Interviewer: The target is a ferrous iron transporter FeoA-like domain-containing protein from Hyphomicrobiaceae, and the binder is an antibody Fv.
Target sequence: MSAGGLPLAMAGTDERVKVVAVSGDQNDQRRLFDLGIVVGKELTVTQRQTDGRMVVALGDLRLALGVGVTRKILVVPVSDVETR
Starting design, heavy and light chains: VH: QVQLQQSDAELVKPGASVKISCKASGYFFLQLLLHWAKQKPEQGLEWIGYINANDGETKYNEKFKGKATLTADKSSSTAYMQLNSLTSEDSAVYFCKRQGGDHWGQGTTLTVSS VL: DIQMTQSPASLSVSVGETVTITCRASENIYKLLAWYQQKQGKSPQLLVYAASILEDGVPSRFSGSGSGTQYSLKINSLQSEDFGSYYCQHSYYTPHTFGGGTRLEIK

Predicted complex (target, then binder):
Amino acid sequence: MSAGGLPLAMAGTDERVKVVAVSGDQNDQRRLFDLGIVVGKELTVTQRQTDGRMVVALGDLRLALGVGVTRKILVVPVSDVETR
Amino acid sequence: QVQLQQSDAELVKPGASVKISCKASGYFFLQLLLHWAKQKPEQGLEWIGYINANDGETKYNEKFKGKATLTADKSSSTAYMQLNSLTSEDSAVYFCKRQGGDHWGQGTTLTVSS
Amino acid sequence: DIQMTQSPASLSVSVGETVTITCRASENIYKLLAWYQQKQGKSPQLLVYAASILEDGVPSRFSGSGSGTQYSLKINSLQSEDFGSYYCQHSYYTPHTFGGGTRLEIK
Repeated sequence: MSAGGLPLAMAGTDERVKVVAVSGDQNDQRRLFDLGIVVGKELTVTQRQTDGRMVVALGDLRLALGVGVTRKILVVPVSDVETR
Repeated sequence: QVQLQQSDAELVKPGASVKISCKASGYFFLQLLLHWAKQKPEQGLEWIGYINANDGETKYNEKFKGKATLTADKSSSTAYMQLNSLTSEDSAVYFCKRQGGDHWGQGTTLTVSS
Repeated sequence: DIQMTQSPASLSVSVGETVTITCRASENIYKLLAWYQQKQGKSPQLLVYAASILEDGVPSRFSGSGSGTQYSLKINSLQSEDFGSYYCQHSYYTPHTFGGGTRLEIK
């Protein structure tokens, strides 16, 4: 019932986050869905550039994400007790 | 553009059930959660729960467990909220809302009257 | 559950004044907070998300701030169209509770 989440671009290195929304148009949503970036998925930021480019861990997979993409993925921090 | 079209207002008797629909268009229905909220004038907005149309997962506010049941139909891009065992306390406007961005349904007014 | 305490409950002000509405969360919500405006008989409309990010199309006289448990919405130079009700909502763990609302009325 909210905008939910913070842009992935705001996450720090080694931060564990969970996807809560994907902004952008319908094509962006479909593309990210097909990559496995879906609501509920956990990502870990493994590398971060100052301009917002990132490498994230998605399970065993490593994805290089451009600045435009990292602003379109909305996330919440994951703690050991977070289950939402 | 993104639209959430809710079903028409309902006038029902106590003890009945009602099923409110929320038809989505303009976004990829499986990618984003759909939330529901209740609004009574004196109580403001209450969060009911959400559904993930991709896998059917739901979360409910404890207050609404047993009262509300959320479902979704992928093929029609439509979410539903069923409200059971209606009483006058259930009289309110009910909204659906997409996770992310400013996308609300227009609201469905439910009146429970003896 | 995370409780959201919103204040004031109502406010009577004149066009041109500056208004601040606050929400306090019962625990850290990590800036996962949105502000909504609602006109009588209409759906809420998003103003601010992530505590401080202005939704596209929202006038720059609106601004959000805060972190931890304390959050604010500020409206500079109030316009006639800004009267209505305002709600905060967190989006950390469920339930995603709303603040009690603030009714902003013309003096």
Every statement about binding here is read from predicted structures, and nothing has been measured. Residues are numbered sequentially along each chain. Round 1 combines heavy H35Y/N54F with light K31R. What do the old residues do, and what happens?

Designer: Heavy H35, in CDR-H1, touches the target's M1. Heavy N54, in CDR-H2, rests against the target's F33, and light K31, in CDR-L1, only grazes L6. With all three mutations, computed binding goes down by a wide margin, so the starting design remains the best design so far. The model settles on no reliable placement for the new side chains. Two of them are bulkier aromatics, which may not fit where smaller residues sat, but the round can't say which mutation does the damage.

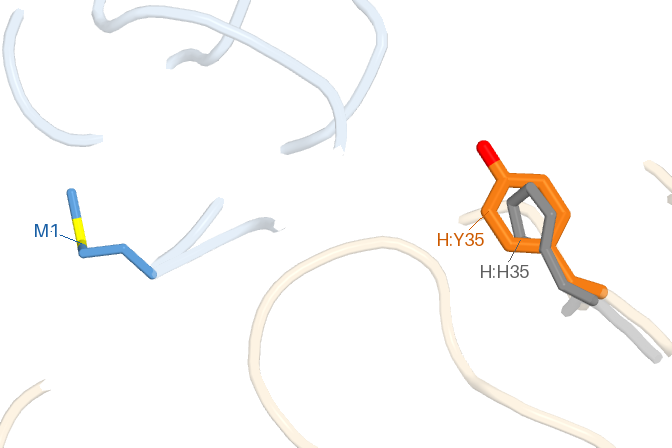
Heavy H35Y beside the target's M1, with the old side chain gray, the new one orange and the target blue. These views use one predicted model apiece and draw its polar contacts as dashes; the text goes by what most predictions agree on, which may be fewer bonds.

Interviewer: Round 2 is a single mutation, heavy N54Y. What is at stake there?

Designer: The same contact between N54 and the target's F33. A tyrosine could stack on that ring, yet predicted affinity falls, and N54 stays. Y54 does still meet F33. The losses are in CDR-H3, where heavy K97 no longer touches the target's S2 and heavy G100 gives up a backbone-to-backbone hydrogen bond with it. Perhaps the larger side chain shifts how the heavy chain settles.

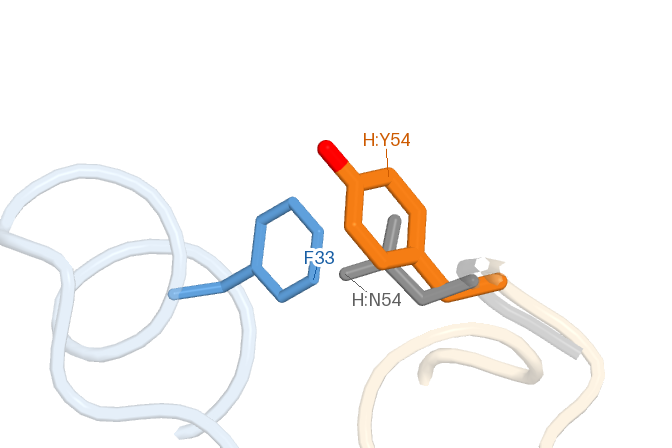
Heavy N54Y at the target's F33.

Interviewer: Round 3 goes to the start of CDR-H1 with heavy F28G. What does F28 contribute?

Designer: Its ring lies against the target's Q29, R30 and F33, and its backbone hydrogen-bonds to Q29. Glycine is computed to be strongly unfavorable here, so F28 is kept. No trustworthy pose emerges for the variant. The likely reason is that glycine has no side chain to replace the ring's contacts.

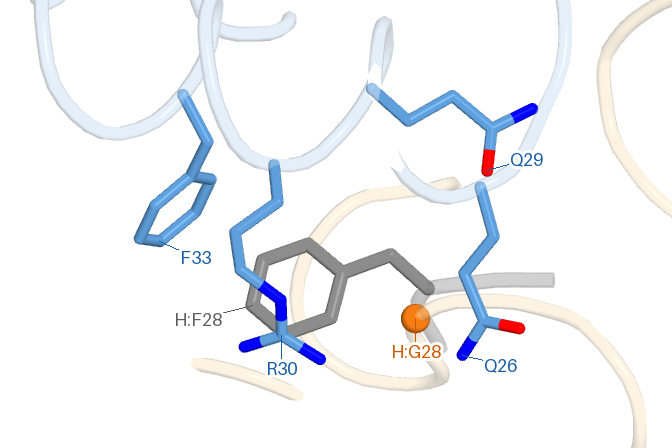
Heavy F28G, laid onto the earlier design's pose, near the target's Q26, Q29, R30 and F33.

Interviewer: Round 4 joins heavy Q31N with light Y30F/Q89W. Which contacts are exposed to change?

Designer: Heavy Q31, in CDR-H1, touches the target's V22, Q29 and F33, and its side chain hydrogen-bonds to the backbone of Q29 and I37. In the light chain, Y30 of CDR-L1 brushes L6, while Q89 of CDR-L3 sits against M1. Together the mutations are predicted to be very harmful, and the best design so far is unchanged. Again the predicted pose is unreliable. Asparagine is shorter than glutamine and may not reach as far, but the light-chain mutations could equally be at fault.

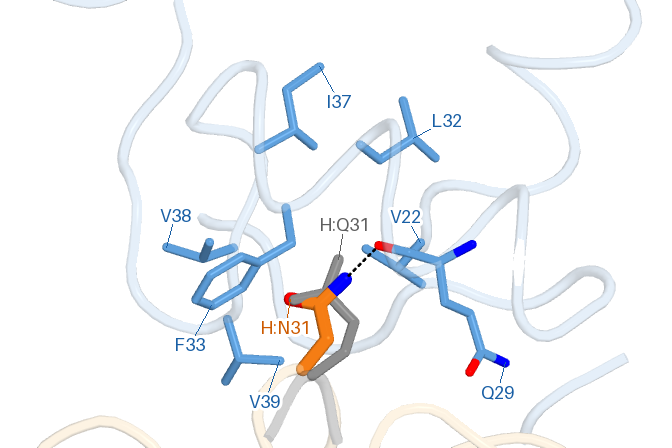
Heavy Q31N among target residues including V22, Q29, F33 and I37.

Interviewer: Round 5 is light L32H, in CDR-L1. What does that leucine touch?

Designer: The target's G5, L6 and V76, a largely greasy patch. The swap is predicted to be harmless but no improvement, so L32 stays. H32 keeps L6 and V76 and loses G5. Elsewhere, heavy N52 gains a hydrogen bond to the backbone of V39, and heavy Q99 exchanges its bond to the backbone of V20 for one to G4. These gains and losses may roughly cancel.

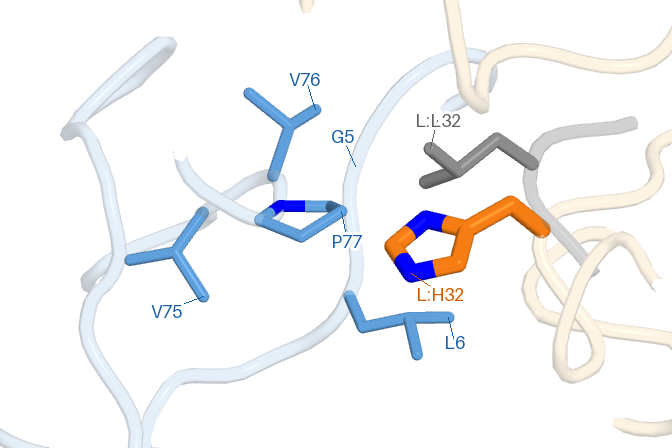
Light L32H beside the target's G5, L6 and V76.

Interviewer: Round 6 returns to heavy 54 with N54Q. Does one more carbon matter?

Designer: The mutation keeps the amide group and makes the side chain slightly longer, still facing the target's F33. Computed binding goes down, and N54 holds its place. Q54 touches F33 just as N54 does, so the contacts don't explain the drop. It may be that this spot favors a compact side chain.

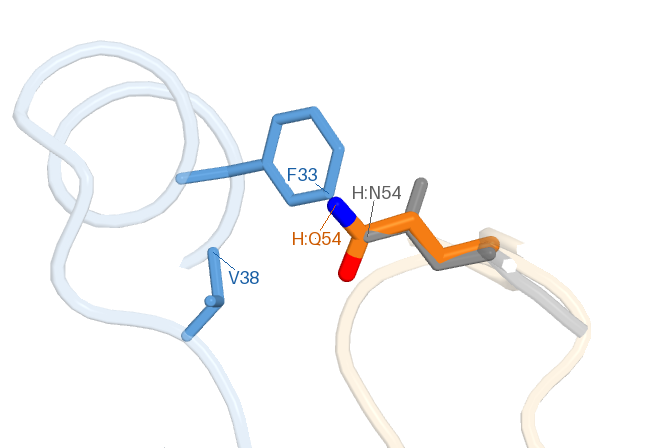
Heavy N54Q near the target's F33 and V38.

Interviewer: Round 7 pairs heavy Q99T/G101P, in CDR-H3, with light H96W, in CDR-L3. What are the old residues doing?

Designer: Heavy Q99's side chain hydrogen-bonds to the backbone of the target's V20. Heavy G101 just skims A3, and light H96 has no lasting contact. The combination is predicted to be helpful, and it becomes the best design so far. T99 keeps the bond to V20 and adds contacts with M1, S2 and A21, while P101 and W96 touch the target only lightly. Heavy Q31 and N52 both gain side-chain hydrogen bonds to the backbone of V39. A compact threonine may sit closer to the target, but nothing here separates the three mutations.

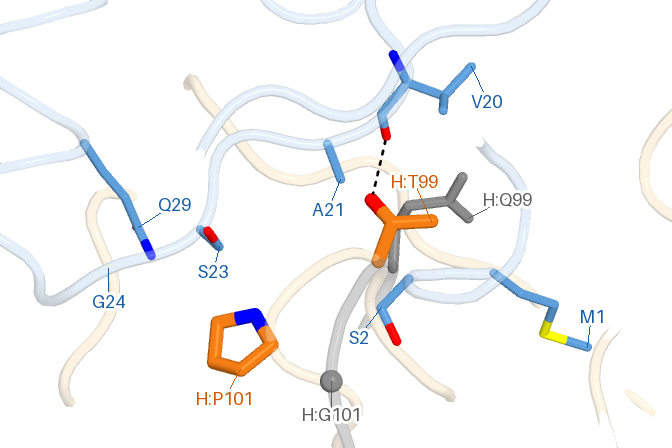
Heavy Q99T/G101P around target residues including M1, S2, V20 and A21.

Interviewer: Round 8 builds on that design with light L32Y. What does L32 touch now?

Designer: The target's G5, L6 and P77. Predicted affinity rises, and Y32 is carried forward. The tyrosine holds all three and adds V76. Light A50 also reaches M10, and heavy Q31 forms a backbone-to-backbone hydrogen bond with V22. A broad aromatic ring probably covers this greasy patch better than leucine does.

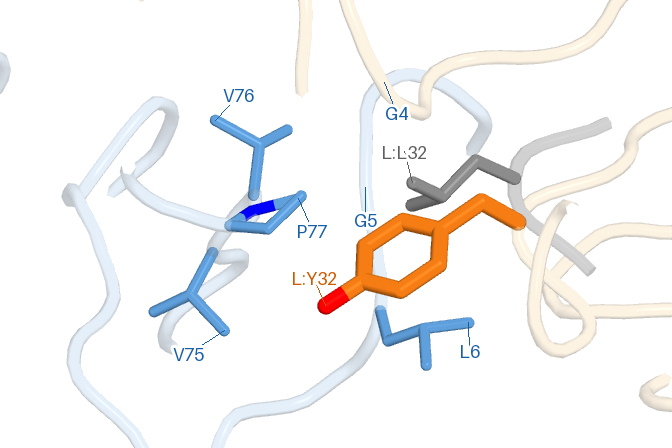
Light L32Y against the target's G5, L6, V76 and P77.

Interviewer: Round 9 takes heavy E57Q/P101S together with light Y49V. What does each position offer beforehand?

Designer: Heavy E57, in CDR-H2, forms a salt bridge with the target's K18. Heavy P101 touches S23, and light Y49, a framework residue, rests on M1, S2 and P7. The trio is computed to be unfavorable, so none of it is kept. Q57 loses its hold on K18, S101 only skims S2 and A3, and V49 trades P7 for A3. Losing the negative charge opposite a lysine is a plausible cause, though the three mutations arrive together.

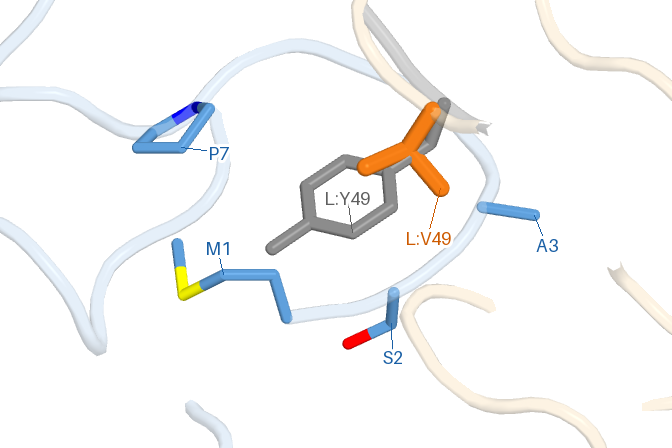
Light Y49V beside the target's M1, S2, A3 and P7.

Interviewer: Round 10 isolates one of those positions with heavy P101G, which restores the starting residue. Does the proline matter?

Designer: Its contact is with the target's S23. Computed binding holds level, and the best design so far keeps P101. G101 makes a backbone hydrogen bond to S2 instead, while T99 touches A21 but loses its bond to the backbone of V20. So the proline probably contributes little to the gain in round 7.

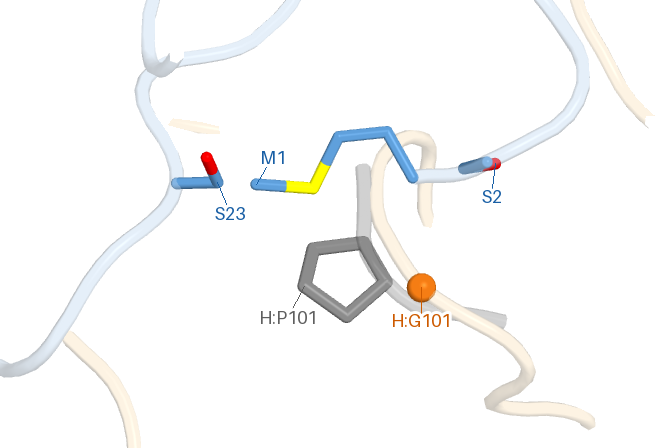
Heavy P101G near the target's M1, S2 and S23.

Interviewer: Round 11 is light E55D, in CDR-L2. Same charge, shorter side chain. What does the glutamate hold?

Designer: Its side chain hydrogen-bonds to the backbone of the target's M1. Predicted affinity stays about where it is, and E55 remains. D55 makes no lasting contact, perhaps because it is too short to reach. That bond therefore seems dispensable in the model.

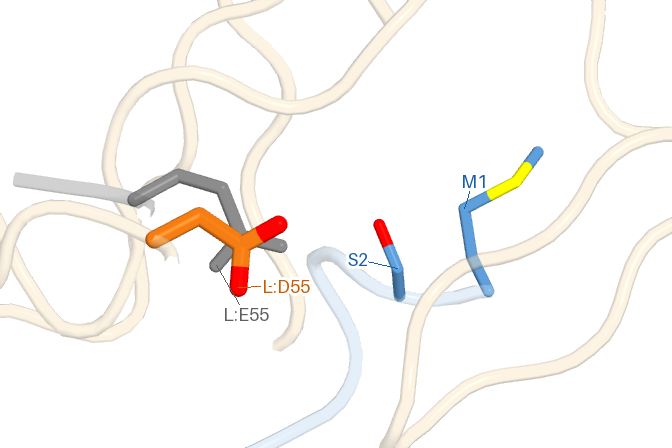
Light E55D near the target's M1 and S2.

Interviewer: Round 12 is light W96H, again restoring a starting residue. What does W96 touch at this point?

Designer: The target's V76. The reversal is predicted to be harmful, so the tryptophan stays. H96 finds no steady partner, heavy T99 loses its bond to the backbone of V20, and light A50 and Y92 let go of M10 and P77. The large, greasy ring is probably worth having here, which suggests that W96 is part of what helps in round 7.

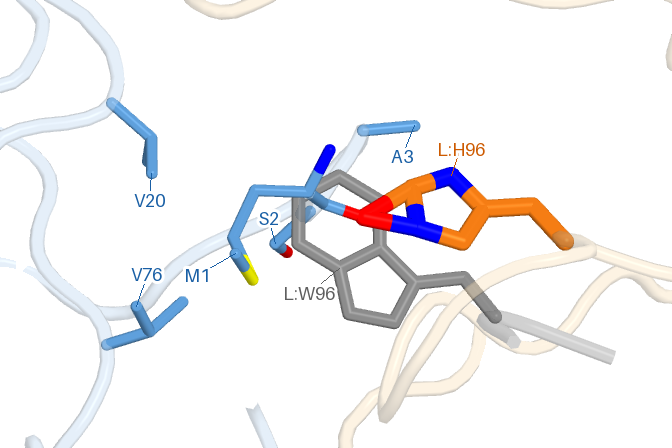
Light W96H near target residues including M1, V20 and V76.

Interviewer: Round 13 tries light Y32S. How much of the tyrosine's contact is in play?

Designer: All of it: the target's G5, L6, V76 and P77. Computed binding goes down, and Y32 is retained. S32 only grazes L6. Heavy R98 and G100 pick up new hydrogen bonds, to V22's backbone and with S23, but they don't make up for it. Serine is likely too small and polar for a greasy patch.

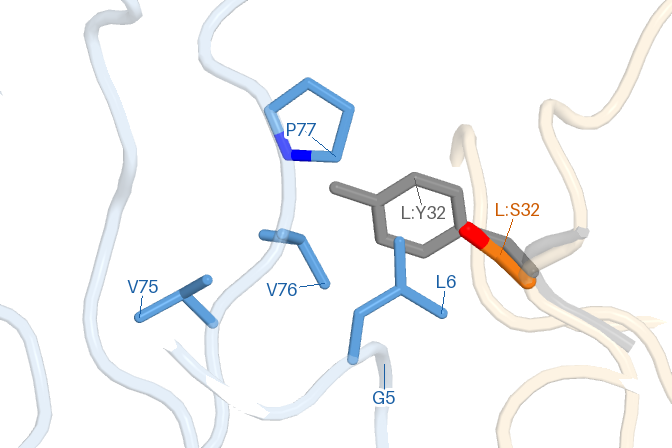
Light Y32S facing the target's G5, L6, V76 and P77.

Interviewer: Round 14 repeats heavy F28G, now on the improved design. Are F28's contacts the same as before?

Designer: Yes: Q29, R30 and F33, plus the backbone hydrogen bond to Q29. This time the mutation is predicted to be harmless, though it brings no gain, so F28 stays. G28 touches nothing steadily, and heavy Q31 loses several contacts, while light Y32 gains a hydrogen bond to the target's E15. The contacts alone don't account for such a mild result. Perhaps the stronger interface elsewhere now holds the pose without the ring.

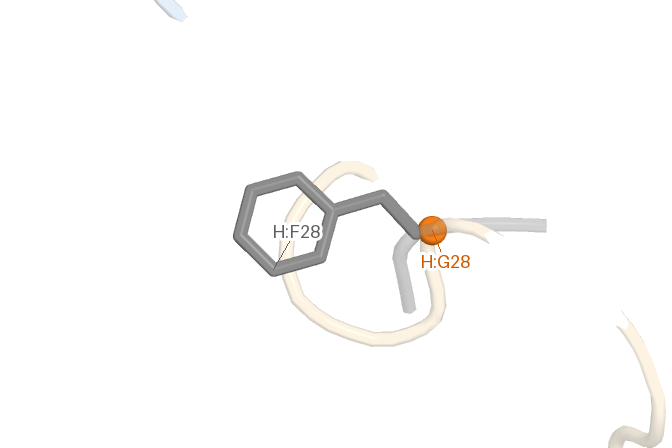
Heavy F28G, with the old binder laid onto the new pose and no target residue close enough to be drawn.

Interviewer: Round 15 is heavy K59Y, in CDR-H2. Does K59 do anything visible?

Designer: It has no lasting contact with the target. Even so, predicted affinity falls, and K59 is kept. Y59 actually gains a hydrogen bond to the target's K18, so the listed contacts don't explain the loss. One added bond is no guarantee of a better design.

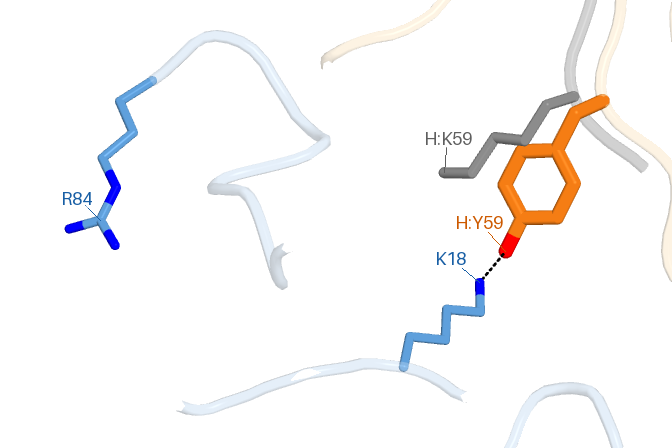
Heavy K59Y near the target's K18 and R84.

Interviewer: Round 16 combines heavy F28Y/P101E with light Y49A. What could change?

Designer: F28 covers Q29, R30 and F33, P101 touches S23, and Y49 rests on M1, S2 and P7. Computed binding is essentially unchanged, so the best design so far stands. Y28 reproduces every contact of F28, as another aromatic plausibly would. E101 and A49 make only glancing contact, which suggests these two positions are forgiving.

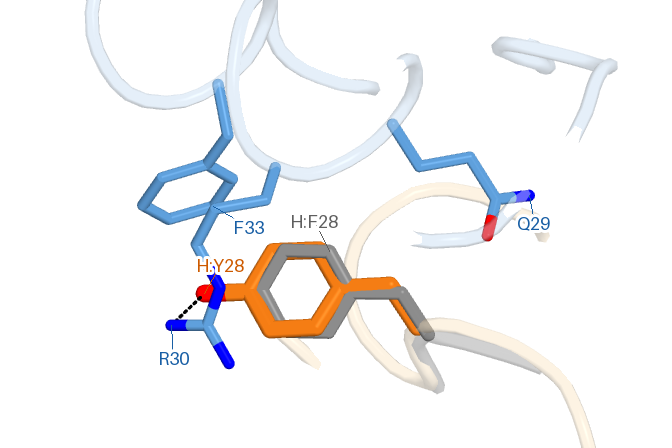
Heavy F28Y against the target's Q29, R30 and F33.

Interviewer: Round 17 is heavy L32N, in the middle of CDR-H1. What does the leucine touch?

Designer: The target's A21. Swapping a greasy residue for a polar one is computed to be favorable, and N32 joins the best design so far. It still touches A21. The new features are backbone-to-backbone hydrogen bonds nearby: heavy L33 with V20, and heavy T99 with A3 and G4. The polar side chain may let the loops settle closer, but its own contact doesn't show why.

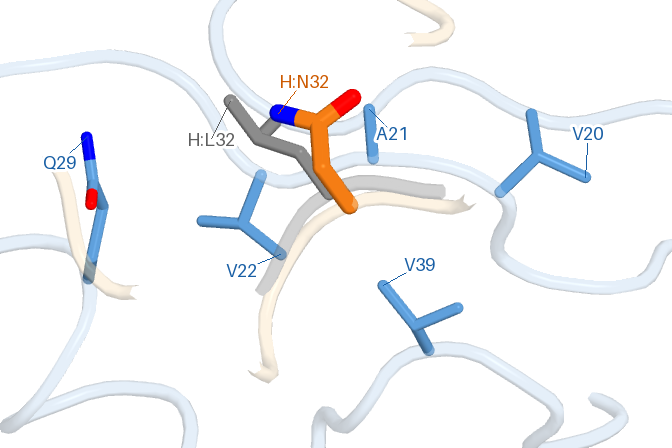
Heavy L32N near target residues including V20, A21 and V22.

Interviewer: Round 18 brings heavy L34Y/N54Y and light Y92L. What do these residues do first?

Designer: Heavy L34 has no lasting contact, heavy N54 meets F33, and light Y92, in CDR-L3, touches P77. The set is predicted to be harmful, and it is dropped. Y54 adds V38 to F33, and L92 keeps P77, but heavy Q31 and L33 lose their backbone bonds with V22 and V20, and N32 leaves A21. Tyrosine at 54 also does poorly alone in round 2, so it is a suspect, not a proven cause.

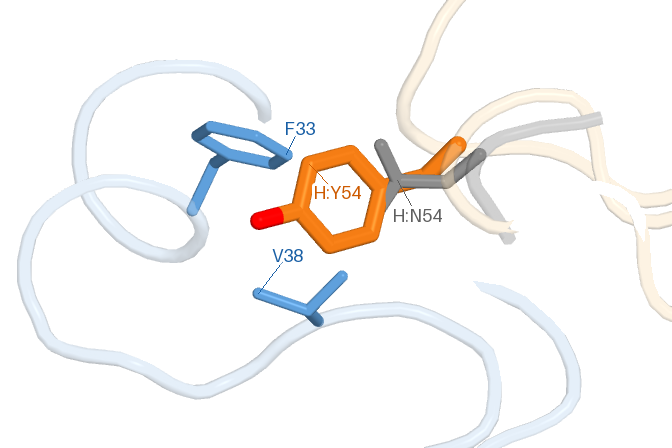
Heavy N54Y near the target's F33 and V38.

Interviewer: Where does that leave the best design overall?

Designer: It is the design from round 17: the start plus heavy L32N/Q99T/G101P and light L32Y/H96W. Its predicted affinity is far above that of the starting design.
Final design, heavy and light chains: VH: QVQLQQSDAELVKPGASVKISCKASGYFFLQNLLHWAKQKPEQGLEWIGYINANDGETKYNEKFKGKATLTADKSSSTAYMQLNSLTSEDSAVYFCKRTGPDHWGQGTTLTVSS VL: DIQMTQSPASLSVSVGETVTITCRASENIYKYLAWYQQKQGKSPQLLVYAASILEDGVPSRFSGSGSGTQYSLKINSLQSEDFGSYYCQHSYYTPWTFGGGTRLEIK

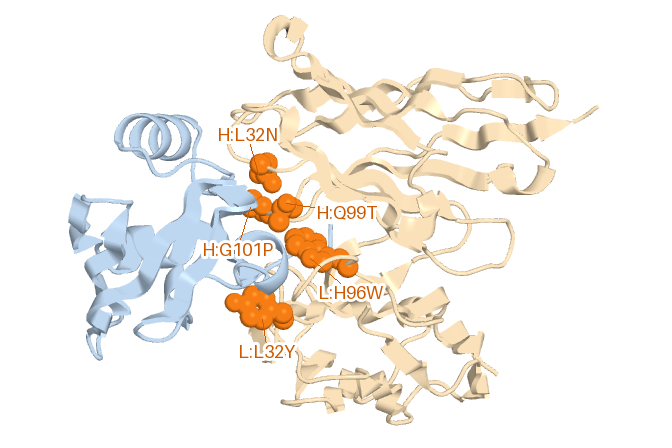
The whole final complex, with the target pale blue, the binder pale orange and the side chains that differ from the start as orange spheres.

Interviewer: So what does this target want from a binder?

Designer: The predictions favor a heavy chain that lines up along the target's V20 to V22 strand and its Q29 to F33 helix. At heavy 28 they favor an aromatic: glycine is very costly in the starting design, though tolerated later. Heavy 54 wants its compact asparagine, since tyrosine and glutamine each lower computed binding alone. Heavy 32 does better polar than greasy. Threonine at heavy 99 sits well against the target's opening loop and V20, but its share of the gain is never isolated.

On the light chain, position 32 wants a broad aromatic over G5, L6, V76 and P77. Tyrosine beats leucine, histidine merely matches leucine, and serine falls short of tyrosine. Position 96 wants tryptophan over histidine.

Charge deserves care. Keeping heavy E57 opposite the target's K18 looks sensible, though its loss is tested only alongside other mutations. Heavy K59 is best left alone, for reasons the contacts don't reveal. Heavy 101 and light 55 look tolerant, and light 49 probably is too. What the predictions disfavor most clearly is shrinking the light-chain aromatics that cover the greasy patch, or enlarging heavy 54 in the hope of gripping F33 harder.